Substitutions in a minibinder against a DUF2249 domain-containing protein

The target was a bacterial DUF2249 domain-containing protein, modelled with this sequence: MSFMTADQAKILSDVANLNIEMYKPRLAQLIEDNARLGNTAVLTVFPKHLPLEEIRGLSAELTELGYNVRFEVQEFYYSFNVYWL

The starting design was a 94-residue minibinder: SSLIEALDRLANEMMDALARVRKEYGSESEEAAEKLREALEEVARRNGFTIVSVEREGRKYLFELKDEEGNTFTVKADIGEGEGVTLAFRKNRQ

Predicted starting complex, target first:
Amino acid sequence: MSFMTADQAKILSDVANLNIEMYKPRLAQLIEDNARLGNTAVLTVFPKHLPLEEIRGLSAELTELGYNVRFEVQEFYYSFNVYWL
Amino acid sequence: SSLIEALDRLANEMMDALARVRKEYGSESEEAAEKLREALEEVARRNGFTIVSVEREGRKYLFELKDEEGNTFTVKADIGEGEGVTLAFRKNRQ
Repeated sequence: MSFMTADQAKILSDVANLNIEMYKPRLAQLIEDNARLGNTAVLTVFPKHLPLEEIRGLSAELTELGYNVRFEVQEFYYSFNVYWL
Repeated sequence: SSLIEALDRLANEMMDALARVRKEYGSESEEAAEKLREALEEVARRNGFTIVSVEREGRKYLFELKDEEGNTFTVKADIGEGEGVTLAFRKNRQ
């Protein structure tokens, strides 16, 4: 039995970090927690290493569920703002 | 709508301020945390919001803001690498 090489570990970490599925549960919890408090919007960020196509997909998914979504590509992050006013 | 546009502008300006503070001061110093507080207070003020309260826990801040119509905003800001800035909004019922 041997340890994974550092290069292999880096590749696995890089692949995991490209997956928006690691970030969606946080947003889902953020929306629920704030709705339970009586809030009607949450405004947050996603890391820039996520592919833009994943951000667009998340926006489309929430829009289909009835949210108003605004996102922008910034120099170091994506802004991702969700409204249910 | 103009409300969504105003909220979007406020949030984006605060997120930009966080990014600038991180770039200039890093994310690990007391100075960075204090600069973040100052930057976010300035963003709120120039956008016409009243700061109702500011609470600090370590490198995290919790702001309560209010606009002229009594709508409230909660801003959670963490200069650390994890969560960044998260805003929540409650519409005032008039």

All structures and binding effects described here were predicted by computation, and none was measured.

The first variant combined I4K, in the binder's first helix, with T86E, in its fourth strand, and underperformed the starting design in silico. Both substitutions added charge, but neither design could be placed reliably on the target, so no contact explained the decline.

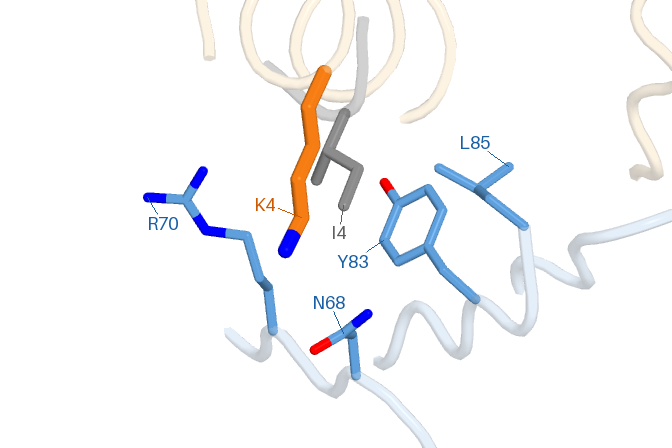
I4K is shown near target Asn68, Arg70, Tyr83 and Leu85, with the old side chain gray, the new one orange and target residues blue. The close-ups each come from a single predicted structure, whose polar contacts are dashed; the text goes by what most predictions agree on, which may be fewer bonds.

Pairing L7V in the first helix with E83F in a loop was computed to be unfavorable relative to the start. Valine generally suits helices less well than leucine, but with no dependable pose, the cause stayed unknown.

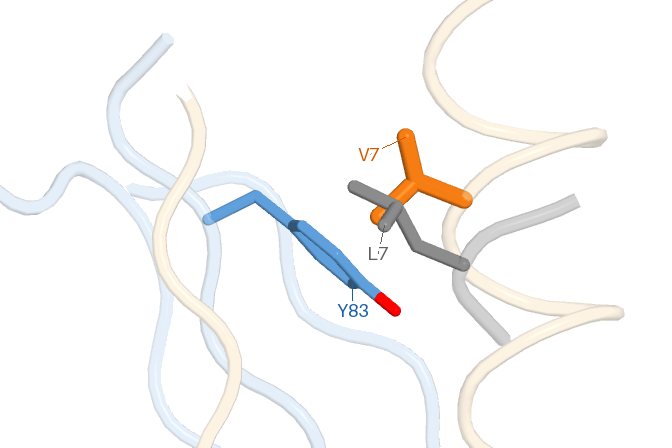
L7V is shown beside target Tyr83.

D16M in the first helix, together with R90Y in the fourth strand, underperformed the start in silico. Trading two charged side chains for more hydrophobic ones left the binding mode unresolved.

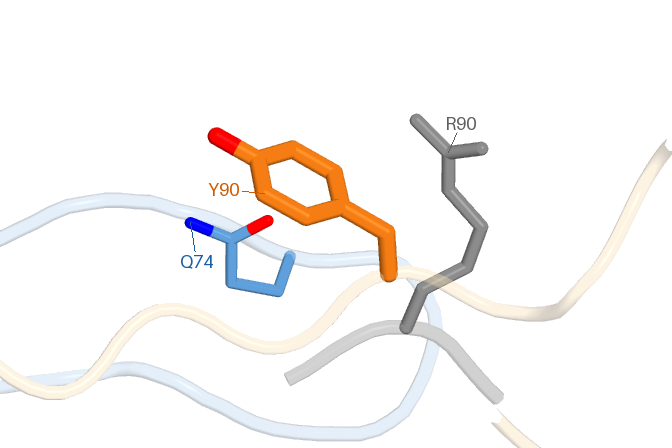
R90Y is shown near target Gln74, with the old binder laid onto the new pose.

The combination of N12Q in the helix and F89N in the strand was computed to be unfavorable. It lengthened an amide and replaced an aromatic ring with a polar group, yielding no trustworthy contacts to interpret. The starting design remained the running best.

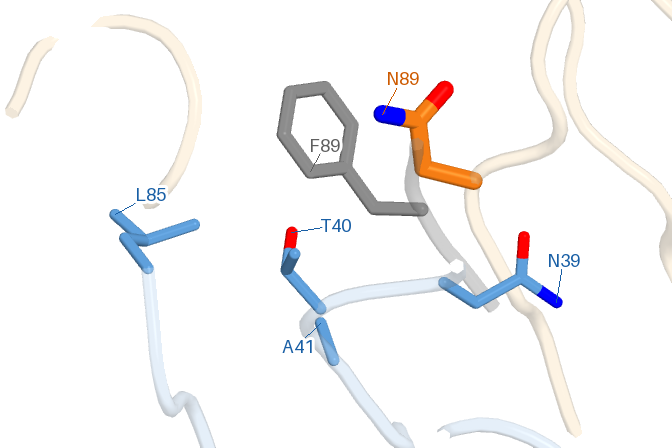
F89N is shown with target Asn39, Thr40, Ala41 and Leu85.

A variant carrying A19I and F89M outperformed the start in silico by a wide margin and became the running best. The binder now had a defined pose, with Ile19 of its first helix resting against target Tyr77. Binder Met89 formed backbone hydrogen bonds with target Thr40 and Ala41 and packed against Ala41 and Leu43. A larger hydrophobic group at 19 or a more flexible one at 89 may have improved the fit, but their contributions could not be separated.

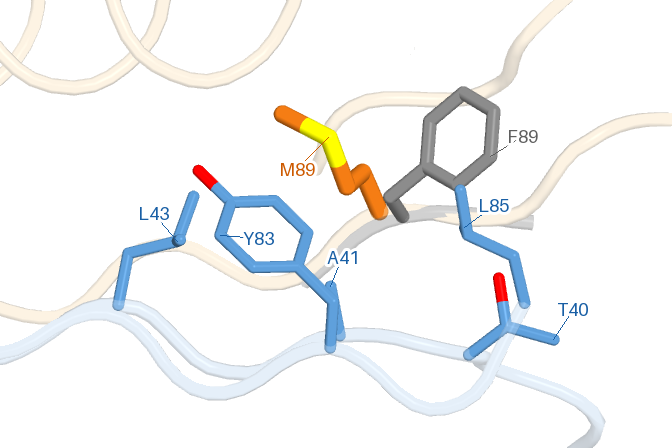
F89M is shown with target Thr40, Ala41, Leu43, Tyr83 and Leu85.

L87I, in the fourth strand, was computed to be roughly neutral and was not kept. Leucine and isoleucine both lay against target Leu43 and hydrogen-bonded to it backbone to backbone, suggesting that either aliphatic shape served.

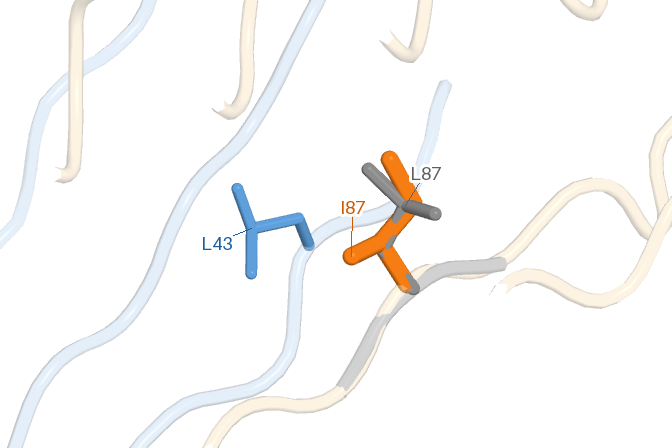
L87I is shown beside target Leu43.

With N12S and L87Y, the binder greatly underperformed the running best in silico. Binder Asn12 had hydrogen-bonded to target Ser79 and Asn81, and binder Leu87 had met target Leu43, but the variant had no reliable pose. Serine may have been too short, tyrosine too bulky, or both.

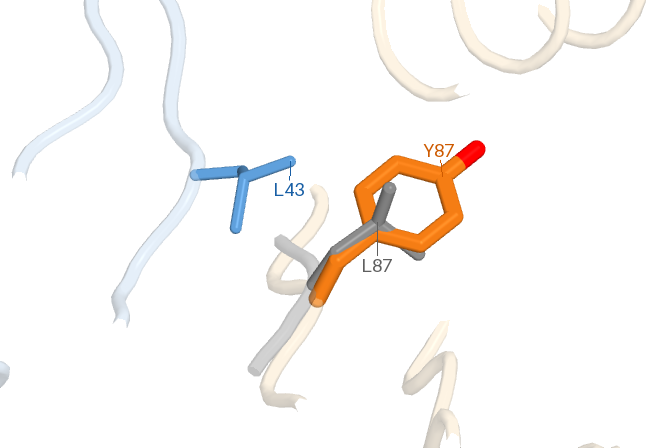
L87Y is shown beside target Leu43.

N12L alone was computed to be strongly unfavorable. Leucine's side chain could not replace the hydrogen bonds to target Ser79 and Asn81, and the binder's placement became uncertain. This part of the target appeared to need a polar partner.

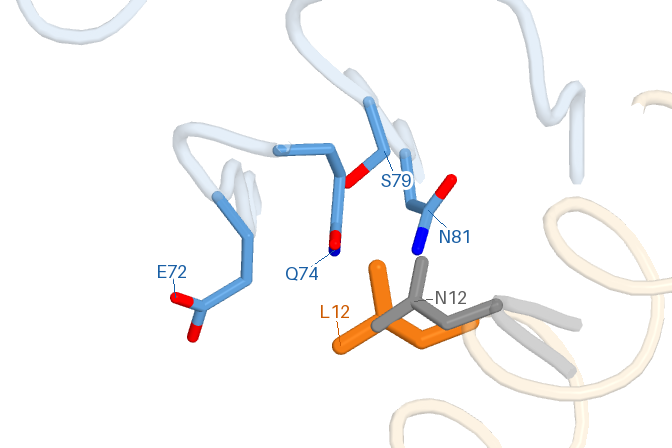
N12L is shown with target Glu72, Gln74, Ser79 and Asn81.

The M89H variant underperformed in silico. Histidine still hydrogen-bonded to target Thr40 but lost the backbone bond to Ala41 and the packing against Ala41 and Leu43. Helix contacts shifted too, with binder Met15 leaving target Leu43 and Thr44 for Tyr77. A polar ring probably fitted this nonpolar patch less well than methionine's flexible chain.

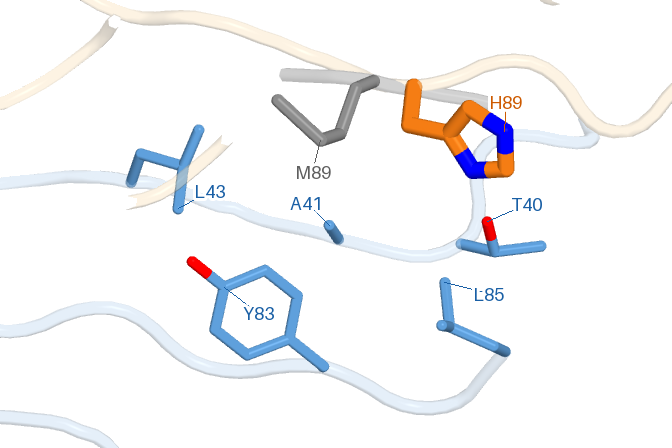
M89H is shown with target Thr40, Ala41, Leu43, Tyr83 and Leu85.

L87D was computed to be highly unfavorable. Where leucine had packed against target Leu43, aspartate left no credible pose. The likely reasons were the cost of burying a charge against a hydrophobic side chain and aspartate's low tendency to form strands.

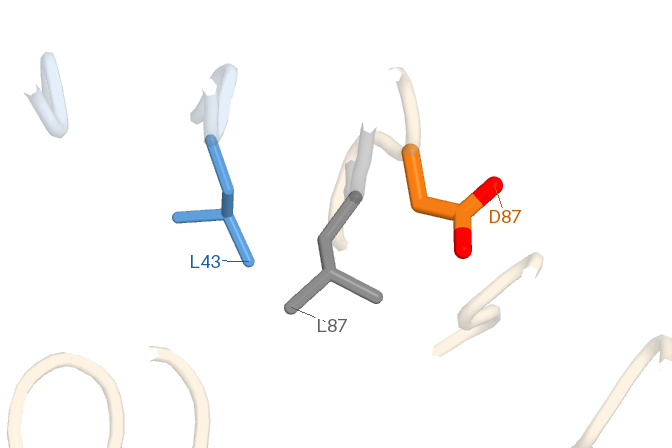
L87D is shown beside target Leu43.

Two helix substitutions, D16K and I19V, together outperformed the running best in silico and were carried forward. Binder Asp16 had only grazed target Tyr77, and Lys16 was similarly peripheral, brushing target Gln74 and Tyr77. The smaller Val19 of the binder kept the packing against Tyr77, and binder Met15 joined it. That added contact or the charge reversal may have helped, but neither substitution was tested alone.

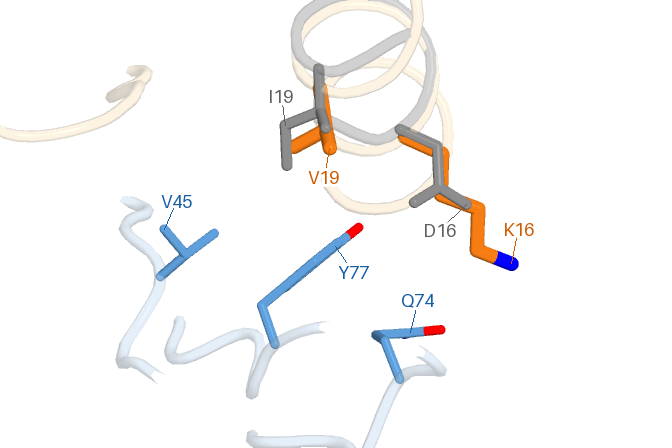
I19V and D16K are shown with target Val45, Gln74 and Tyr77.

E5L with V19R, both in the helix, performed about level with the running best in silico and was set aside. Binder Leu5 packed against target Arg70, which Glu5 had scarcely reached, and binder Arg19 still lay against target Tyr77. Binder Asp8 gained a salt bridge to Arg70, while binder Met15 lost contact with target Leu43 and binder Glu83 lost a backbone hydrogen bond to target Arg26. Gains and losses may have cancelled.

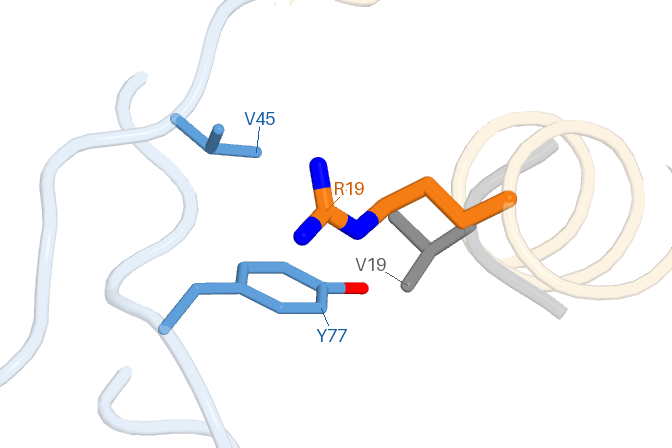
V19R is shown with target Val45 and Tyr77.

L7P underperformed severely in silico. Binder Leu7 had made only glancing contact with target Tyr83, yet the proline variant could not be positioned reliably. Proline lacks the backbone hydrogen that a helix uses for bonding, so it probably distorted the first helix.

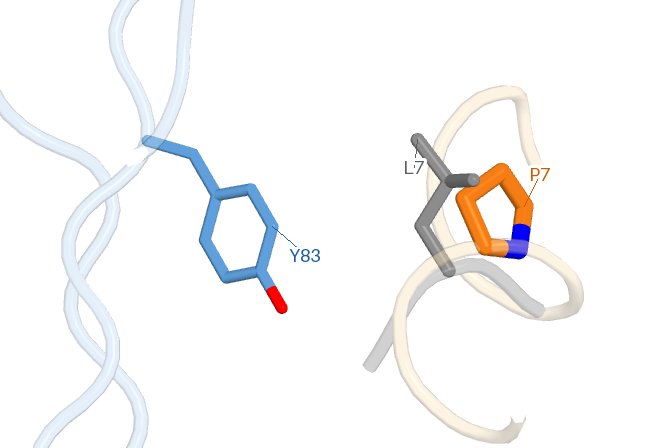
L7P is shown beside target Tyr83.

L7A was computed to be strongly favorable and gave the new running best. Although smaller than leucine, alanine packed properly against target Tyr83. Binder Ile4 moved from target Asn68 to Arg70 and gained a backbone hydrogen bond to Tyr83. Binder Asp8 gave up its packing on Tyr83, escaped the like charge of target Glu72 and formed a salt bridge with Arg70. A small, helix-friendly side chain seemingly let the whole helix settle into a better position.

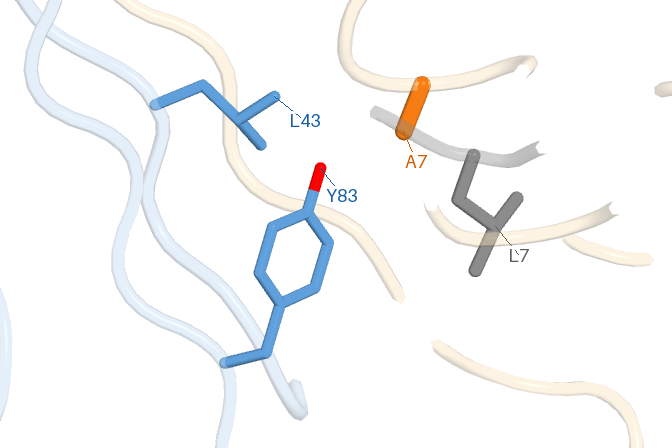
L7A is shown with target Leu43 and Tyr83.

A11G in the helix, combined with T86S in the strand, underperformed in silico by a large margin. Binder Ala11 had packed against target Leu43, while binder Thr86 had packed against target Leu30 and Thr44 and hydrogen-bonded to the latter. Their replacements merely skimmed Leu43. Binder Ile4 also lost its bond to target Tyr83, binder Ala7 its packing there, and binder Asp8 its salt bridge. Removing two methyl groups may have loosened the interface, and glycine may also have destabilized the helix.

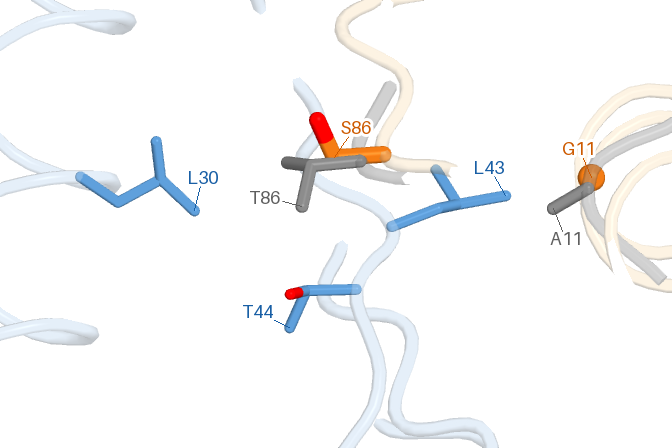
T86S and A11G are shown with target Leu30, Leu43 and Thr44.

N12D together with L87I was computed to be favorable, and both entered the running best. Binder Asn12 had by then been hydrogen-bonding to target Gln74, whereas Asp12 only lightly touched target Gln74 and Tyr77. Binder Ile87 reproduced leucine's contacts with target Leu43, so the contacts did not explain the gain. The earlier neutrality of L87I pointed toward Asp12, although that comparison came from a different background.

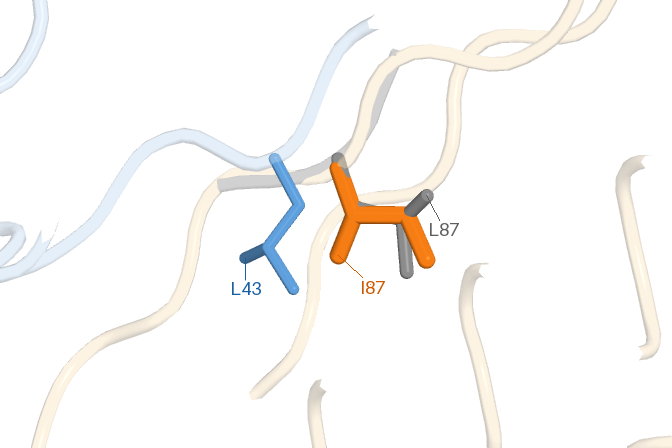
L87I is shown next to target Leu43.

T86Q with I87L made little difference in silico, and the running best stood. Binder Gln86 kept the packing against target Leu30 but lost threonine's packing and hydrogen bond with Thr44, while binder Leu87 met target Leu43 as isoleucine had. The Thr44 contacts therefore seemed dispensable in this setting.

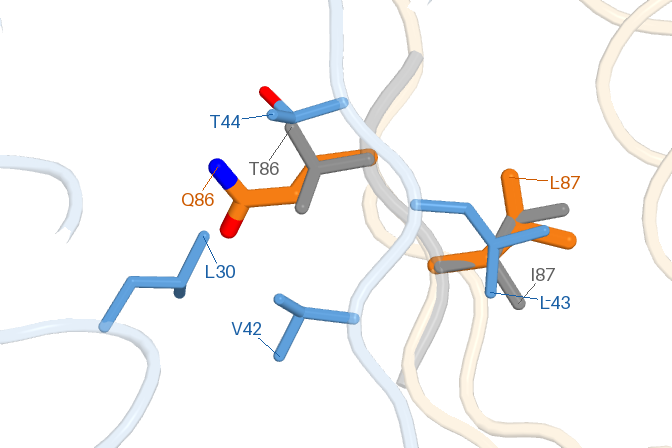
T86Q and I87L are shown with target Leu30, Val42, Leu43 and Thr44.

The best design overall differed from the start by L7A, N12D, D16K, A19V, L87I and F89M. It far outperformed the start in silico and had a confidently predicted interface. Its sequence was: SSLIEAADRLADEMMKALVRVRKEYGSESEEAAEKLREALEEVARRNGFTIVSVEREGRKYLFELKDEEGNTFTVKADIGEGEGVTIAMRKNRQ

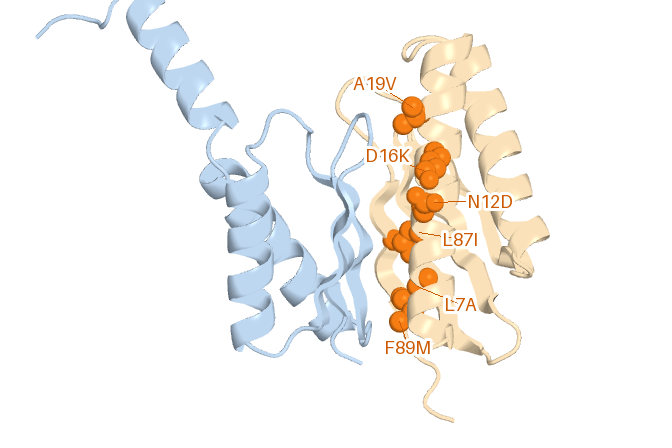
The whole final complex is shown with the target pale blue, the binder pale orange and the side chains that differ from the start as orange spheres.

Taken together, the predictions favored a binder that paired its fourth strand with a target strand and laid its first helix across the neighboring surface. In the strand, binder positions 87 and 89 supplied backbone hydrogen bonds to target Thr40, Ala41 and Leu43. The preferred side chains were leucine or isoleucine at 87 and methionine at 89, with threonine or glutamine at 86 reaching target Leu30.

Along the helix, the favored design used Ile4 against target Arg70, Tyr83 and Leu85, and binder Asp8 for a salt bridge to Arg70. Small alanines at binder positions 7 and 11 fitted against target Tyr83 and Leu43, respectively. Binder Met15 and Val19 covered target Tyr77, with position 19 appearing tolerant of other side chains, and position 12 did best with aspartate or asparagine. The predictions argued against proline or bulky leucine at 7, leucine at 12, aspartate at 87 and histidine at 89. Glycine at 11 with serine at 86, and serine at 12 with tyrosine at 87, were also strongly disfavored, though the evidence applied only to those pairs.